Swapping side chains in a minibinder against MCA1327

The target is the nucleoid-associated protein MCA1327 from Methylococcus capsulatus.

Target sequence: MKNPLANLMQQAQRFQETFQKTQEEIAATEIQAESGGGLVKIRMNGKREVLKVEIDPSLRQEEHEVLEDLIAAAFNDGVRRVAKLKQEKMAGLTGSLGIPPGFNLPF

Starting binder sequence: SLEALAIREFQKFMNIAIIYIAKVGGKNMNLSGEIEVLKDSPDDKLFLSLAAQPKSDDAQDKMPEIFNKSFKKFKSLAEEVLSQ

The predicted pose of the binder on its target:
């Protein structure tokens, strides 16, 4: 007769593997952030590593403060996009929990 | 008993997973029961304090580590029970 704990362990292991794969997928996914309608573009991944910064040459004619503001806005757009990526991937994990029959925590 | 401890660790693991998914996935859930189960150890309290922070990259980076640690605790106890 199978010990019920073996079933719980299998379910926990399947979820942990899916969770780990999802974390790896997020880390490898690249997003492109921008500001000023595309005048500053920043590519980053789900680890929030900045991979490339592209600044439109037209910004050479602006005050430095304009460029600095657009860079900050582009980074903040990147942070926001990574958060959305995480939110979407994690929301998709709800069905993967595989809660066993009879699992009733006092919560 | 060792089996009871393993089941409790499974419960903690599932509650950590549920809280993390709700926190990061943006779901509004009543989590008071899940939180109550977790209050009894330093690792659980650390997790809860990280989950309560509204915006912290440091907290979000540490929560998966705590999740994996909880899984390993459960797995270790479960393997011990199953080896008996």
């Amino acid at each position: 007769m199978k010990n019920p704990l073996a079933n719980l362990m299998q379910q926990a292991q399947r979820f942990q593997e899916t969770f780990q794969k999802t974390q790896e997928e997020i880390a490898a996914t690249e997003i492109q952030a921008e500001s000023g309608g595309g005048l500053v573009k920043i590519r980053m991944n789900g680890k929030r590593e900045v991979l490339k910064v592209e600044i439109d040459p037209s910004l050479r004619q602006e005050e430095h403060e304009v460029l600095e503001d657009l860079i900050a806005a582009a980074f903040n757009d990147g942070v926001r996009r990574v958060a959305k990526l995480k939110q979407e991937k994690m929301a998709g994990l709800t069905g993967s929990l595989g809660i066993p029959p009879g699992f009733n925590l006092p919560f | 008993s060792l089996e009871a401890l393993a089941i409790r660790e499974f419960q903690k693991f599932m509650n950590i997973a549920i809280i993390y998914i709700a926190k990061v996935g943006g779901k509004n859930m009543n989590l008071s029961g899940e939180i109550e189960v977790l209050k009894d150890s330093p690792d659980d309290k650390l997790f809860l304090s990280l989950a309560a922070q509204p915006k912290s990259d440091d907290a979000q980076d540490k929560m998966p580590e705590i999740f994996n640690k909880s899984f390993k605790k459960f797995k270790s106890l479960a393997e011990e029970v199953l080896s008996q």

All structures and outcomes here are computed from models of the binding interface rather than measured.

Does Val24His in the binder damage binding to the target? It doesn't; predicted binding is stable. In the binder's first helix, valine rests against the target's Lys86 and Met90. Histidine keeps only Met90, but the binder's Gln60 gains a hydrogen bond to Lys86, which may compensate. The starting design remains the parent sequence, the best so far, on which each mutant is built and against which it is judged.

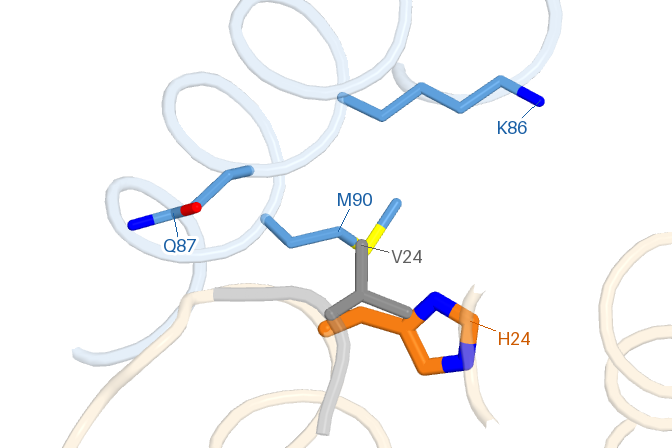
Val24His near the target's Lys86, Gln87 and Met90, with the old side chain gray, the new one orange and target residues blue. The close-ups each come from a single predicted structure, whose polar contacts are dashed; the text follows the consensus of the predictions, so the two can differ.

Which direction does affinity move with Phe10Arg, Gln11Phe and Glu34Ala? Nowhere much, the prediction says. Phe10, in the first helix, touches the target's Leu8, Ala12, Pro100 and Phe103. Arginine keeps Leu8 and hydrogen-bonds to the target's Gln11, perhaps offsetting the lost packing. Neither the binder's new Phe11 nor Ala34, in its second helix, finds a lasting partner, and the swaps are dropped.

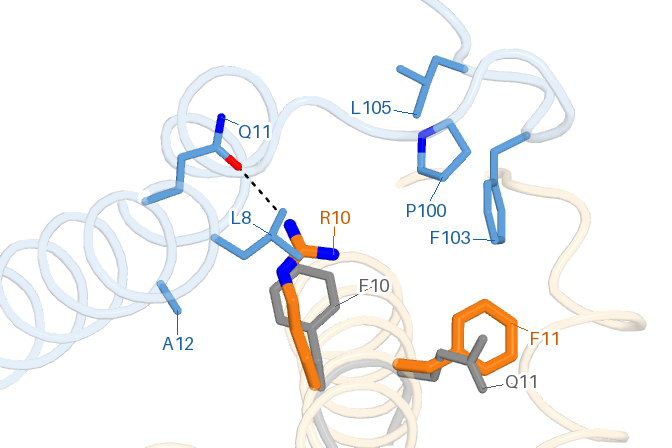
Phe10Arg and Gln11Phe with the target's Leu8, Gln11, Ala12, Pro100 and Phe103.

If we introduce Phe10Met, Ile21Met and Asn68Ser, should the binder improve? No, expect a decline. Met10 retains only the target's Leu8, and the shorter Ser68, in the fourth helix, loses the hydrogen bond to the target's Gln16. Met21 keeps isoleucine's partners and adds the target's Thr94, apparently too little to make up for those losses.

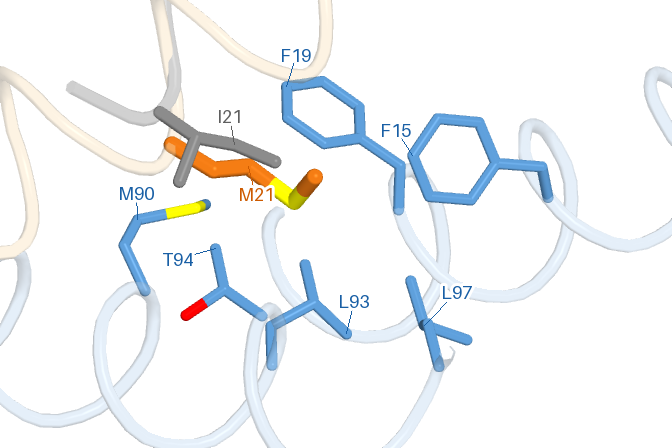
Ile21Met among the target's Phe15, Leu93, Thr94 and Leu97.

Do Gln11Ile, Lys75Tyr and Ala78Leu damage binding? They do; predicted binding suffers severely, and the mutant cannot be placed reliably on the target. In the parent sequence, Ala78 in the fourth helix fits against the target's Leu5 and Met9, while Lys75 grazes the same methionine. Bulkier groups may crowd this spot, although the swap at binder position 11 could also contribute.

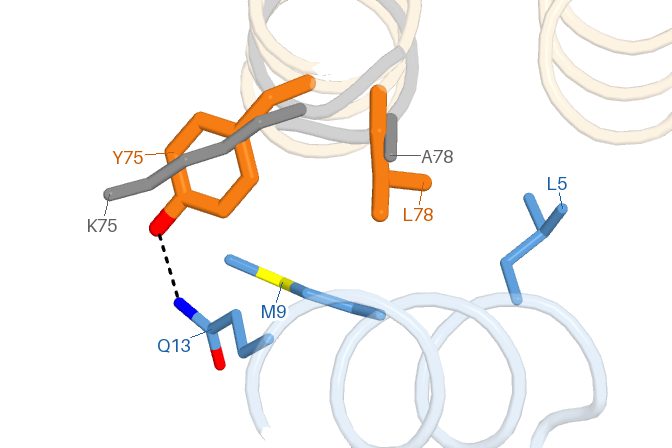
Ala78Leu and Lys75Tyr beside the target's Leu5, Met9 and Gln13.

Which way does affinity go with Tyr20His, Phe67Met and Phe71Trp? It stays about level in the model. His20 holds the target's Phe19 but gives up Met90 and the hydrogen bond to Gln23. In the fourth helix, Met67 still covers the target's Phe15 and Phe19, and Trp71 keeps the target's Ala12, Gln13 and Gln16. Enough nonpolar packing seems to survive, but the parent sequence stays.

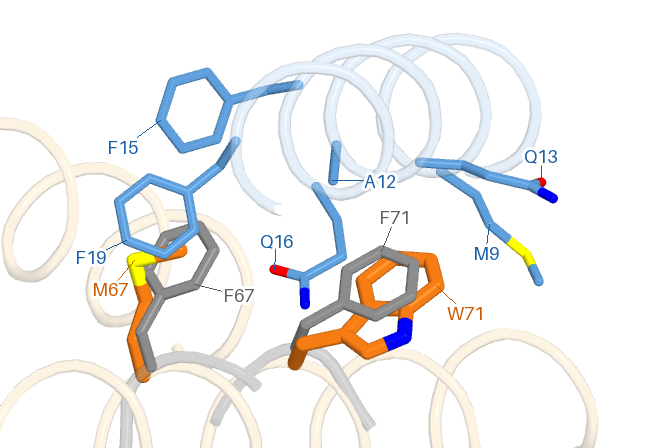
Phe71Trp and Phe67Met with the target's Ala12, Gln13, Phe15, Gln16 and Phe19.

Should we expect a better binder from Gln11Leu, Gly25Pro and Leu82Pro? No, weaker binding is predicted. Leu11 loses the target's Phe103, while Pro25 meets the target's Gln87. Near the binder's end, Leu82 lies against the target's Asn3 and Ala6, whereas proline only brushes Pro4 as neighboring contacts rearrange. Proline lacks the backbone hydrogen that a helix uses for bonding, so distorted helix ends are a plausible cause.

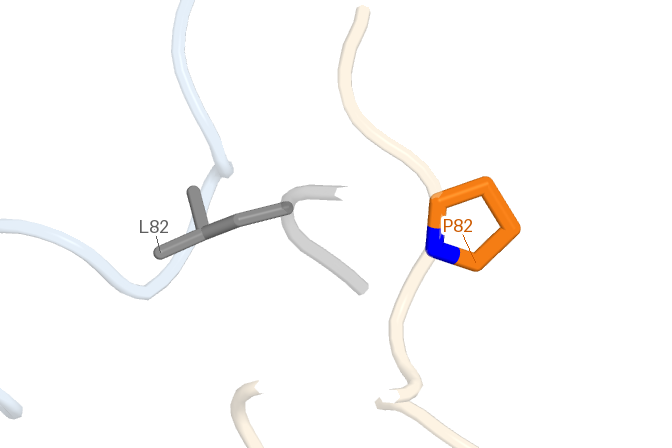
Leu82Pro, with the old binder laid onto the new pose and no target residue close enough to draw.

Does Phe10Pro alone harm binding? It does; modelled binding falls sharply, leaving no trustworthy arrangement of the complex. The swap removes the ring that reaches the target's Leu8, Ala12, Pro100 and Phe103. Since the earlier arginine mutant manages without that ring, the likelier problem is that proline disrupts the first helix while offering little in its place.

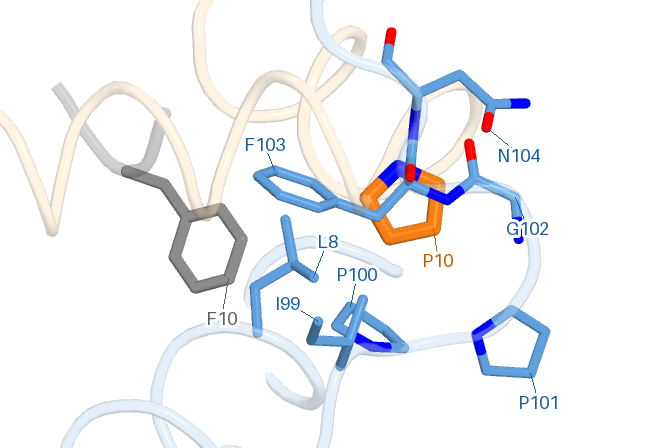
Phe10Pro laid onto the earlier design's pose, near the target's Leu8, Pro100 and Phe103.

Where does affinity move with Ala6Ser, Phe10Leu and Ile21Leu? Far downward in the prediction, with no dependable bound structure. All three sit in the first helix, where the binder's Ala6 meets the target's Leu5, and Ile21 meets the target's Phe15, Leu93 and Leu97. A new hydroxyl, a missing ring and a shifted branch may together spoil the nonpolar fit, but no single swap can be blamed.

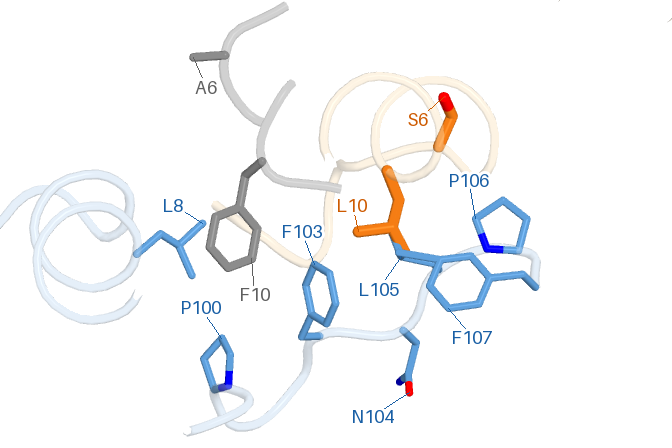
Phe10Leu and Ala6Ser laid onto the earlier design's pose, near the target's Leu8, Pro100, Phe103 and Phe107.

Would Met14Lys, Asp57Ser and Asp61Glu improve the binder? No, expect a steep decline, and an uncertain position on the target. In the parent sequence, both aspartates of this set form salt bridges from the fourth helix to the target's Arg48, and Met14 touches the target's Leu97. Removing one acid, lengthening the other and putting a charge beside leucine could each be costly.

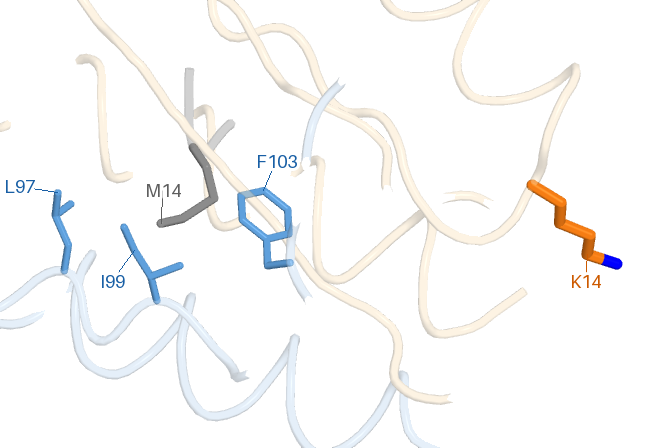
Met14Lys laid onto the earlier design's pose, beside the target's Leu97, Ile99 and Phe103.

Do Asn15Arg, Val24Ile and Glu79Lys hurt binding? They don't; computed binding holds steady. Arg15 reaches the target's Phe103 and the backbone of Asn104, Ile24 adds the target's Phe19, and Lys79 leans on the target's Met9 as glutamate does. However, the binder's Phe10 and Gln11 let go of Phe103, so gains and losses may cancel. The parent sequence is still the starting design.

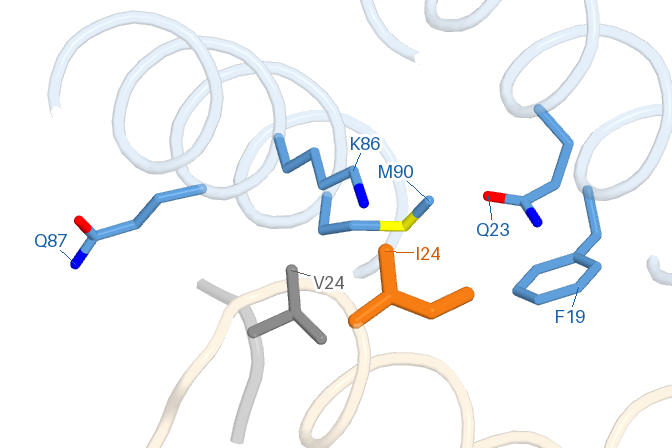
Val24Ile with the target's Phe19, Lys86 and Met90.

Which direction does affinity take with Ile7Leu, Tyr20Trp and Pro64Val? Upward, by prediction, and this mutant becomes the parent sequence. Where Ile7 only skims the target's Leu5, leucine settles against both Leu5 and Leu105. Trp20 keeps the target's Phe19 and Met90 without the hydrogen bond to Gln23, and the binder's Asp57 gains a salt bridge to the target's Lys86. Val64 loses proline's contact with Phe19 but may let the fourth helix form more regularly. The credit cannot be divided among the swaps.

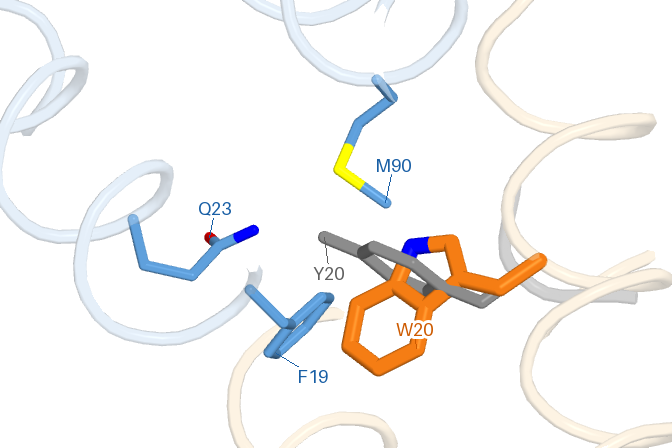
Tyr20Trp against the target's Phe19, Gln23 and Met90.

If we add Met14Phe, Glu34Tyr and Phe74Trp, should binding strengthen? No, expect a large loss, with no convincing complex. In the parent sequence, Phe74 nestles among the target's Leu5, Leu8, Met9 and Ala12, where tryptophan may be too big. The other swaps could disturb Met14's contact with the target's Leu97 and Glu34's hydrogen bond to the backbone of the target's Gly102.

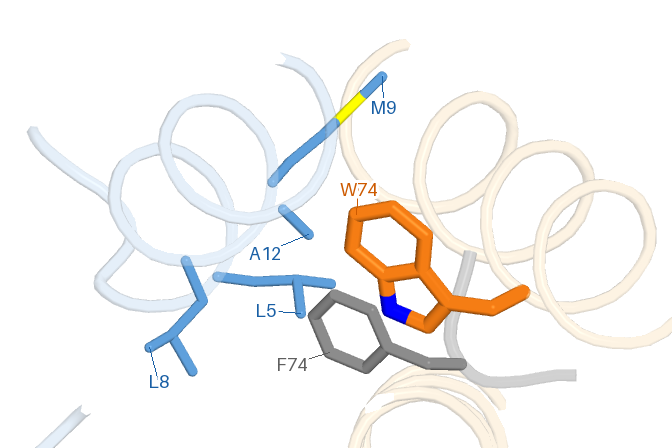
Phe74Trp among the target's Leu5, Leu8, Met9 and Ala12.

Does Glu3Phe damage binding? It doesn't; the prediction is essentially unchanged. Near the start of the first helix, glutamate hardly reaches the target's Asn3 and Leu5, while phenylalanine lies against Leu5. Other binder residues already cover that leucine, which may be why another ring adds little. The swap is not kept.

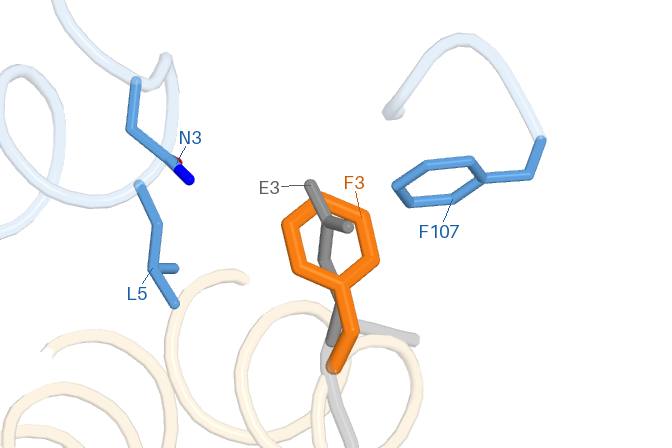
Glu3Phe near the target's Asn3, Leu5 and Phe107.

Which way does Lys27Leu move affinity? Upward in the model, so it joins the parent sequence. In the loop after the first helix, both side chains make only glancing contact with the target's Ala91 and Thr94. Elsewhere, the target's Phe15 gains the binder's Met14 but loses its Ile21 and Phe67. These contacts do not clearly explain the improvement.

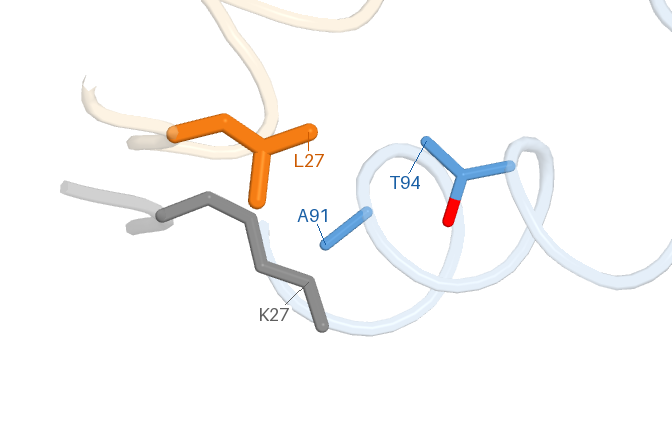
Lys27Leu beside the target's Ala91 and Thr94.

Should we expect Trp20Tyr to improve the binder? No, expect no meaningful change. Tryptophan now presses on the target's Phe19, Gln23 and Met90, while tyrosine covers Phe19 and Met90 and hydrogen-bonds to Gln23. Either ring seems to suit this partly polar patch, and the parent sequence keeps tryptophan.

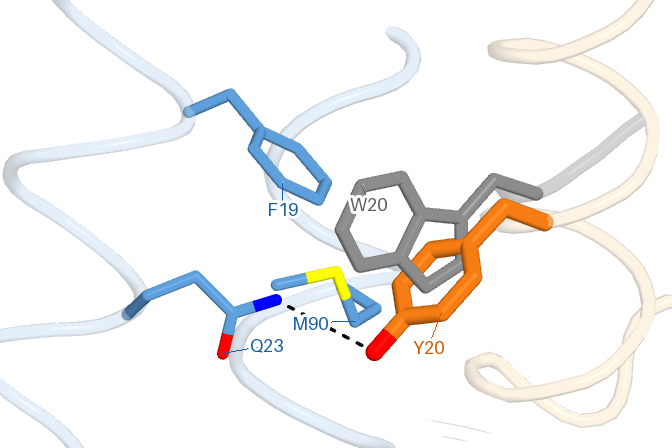
Trp20Tyr with the target's Phe19, Gln23 and Met90.

Do Leu7Met, Ala17Arg and Asp57Lys impair binding? They do; predicted binding drops heavily, and no reliable placement emerges. Asp57 pairs with the target's Arg48 and Lys86, so lysine probably turns attraction into repulsion. Ala17 sits against the target's Phe15 and Phe19, an unlikely home for a long, charged arginine. The swap at Leu7, beside the target's Leu5, looks milder but is not tested alone.

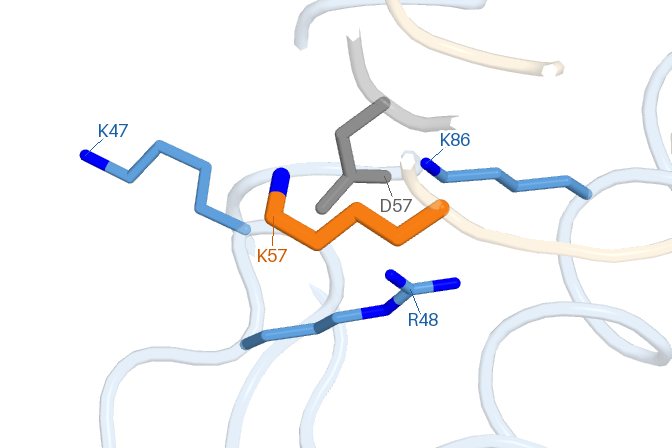
Asp57Lys laid onto the earlier design's pose, near the target's Lys47, Arg48 and Lys86.

Where does affinity go with Asn15Ala, Ala17Gly and Trp20Tyr? Upward, the prediction says, and all three swaps are kept. Ala15 and Gly17 only graze the target, at Leu105 and Phe15 respectively, while Tyr20 restores the hydrogen bond to the target's Gln23. The binder's Ile21 and Val64 pick up the target's Phe15 and Phe19, respectively. Because Trp20Tyr alone is neutral, the smaller residues probably contribute, perhaps by letting their neighbors settle closer.

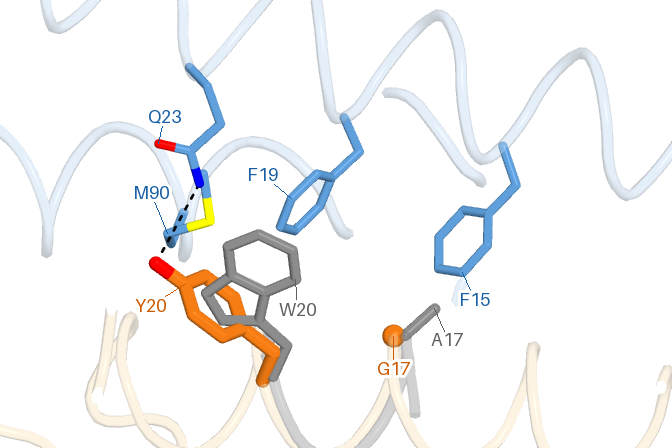
Trp20Tyr and Ala17Gly with the target's Phe15, Phe19, Gln23 and Met90.

This last mutant is the best overall, with a confidently modelled interface and far better predicted binding than the start. It carries Ile7Leu, Asn15Ala, Ala17Gly, Lys27Leu and Pro64Val, with position 20 back at tyrosine.

Final binder sequence: SLEALALREFQKFMAIGIIYIAKVGGLNMNLSGEIEVLKDSPDDKLFLSLAAQPKSDDAQDKMVEIFNKSFKKFKSLAEEVLSQ

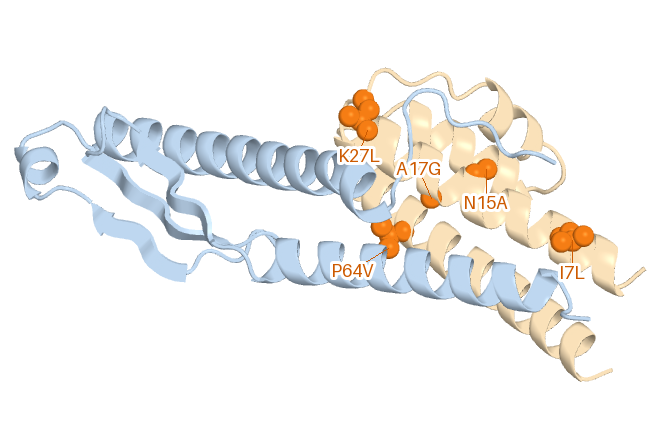
The whole final complex, with the target pale blue, the binder pale orange and side chains that differ from the start as orange spheres.

The predictions favor a largely nonpolar face built from the binder's first and fourth helices. Leu7, Phe10, Phe71 and Phe74 cover the target's helix from Leu5 to Gln16. Ile21, Phe67 and a tyrosine or tryptophan at position 20 gather around the target's Phe15, Phe19 and Met90. Leucine is favored over lysine at binder position 27, and a small residue appears to suit position 17. The favored polar contacts join Asp57 to the target's Arg48 and Lys86, and Asn68 to the target's Gln16.

The clearest thing to avoid is proline at binder position 10. With less certainty, since the swaps come in groups, the predictions also discourage prolines at 25 and 82, extra bulk at 74 and 78, positive charge at 14 and 17, and loss of the acid at 57.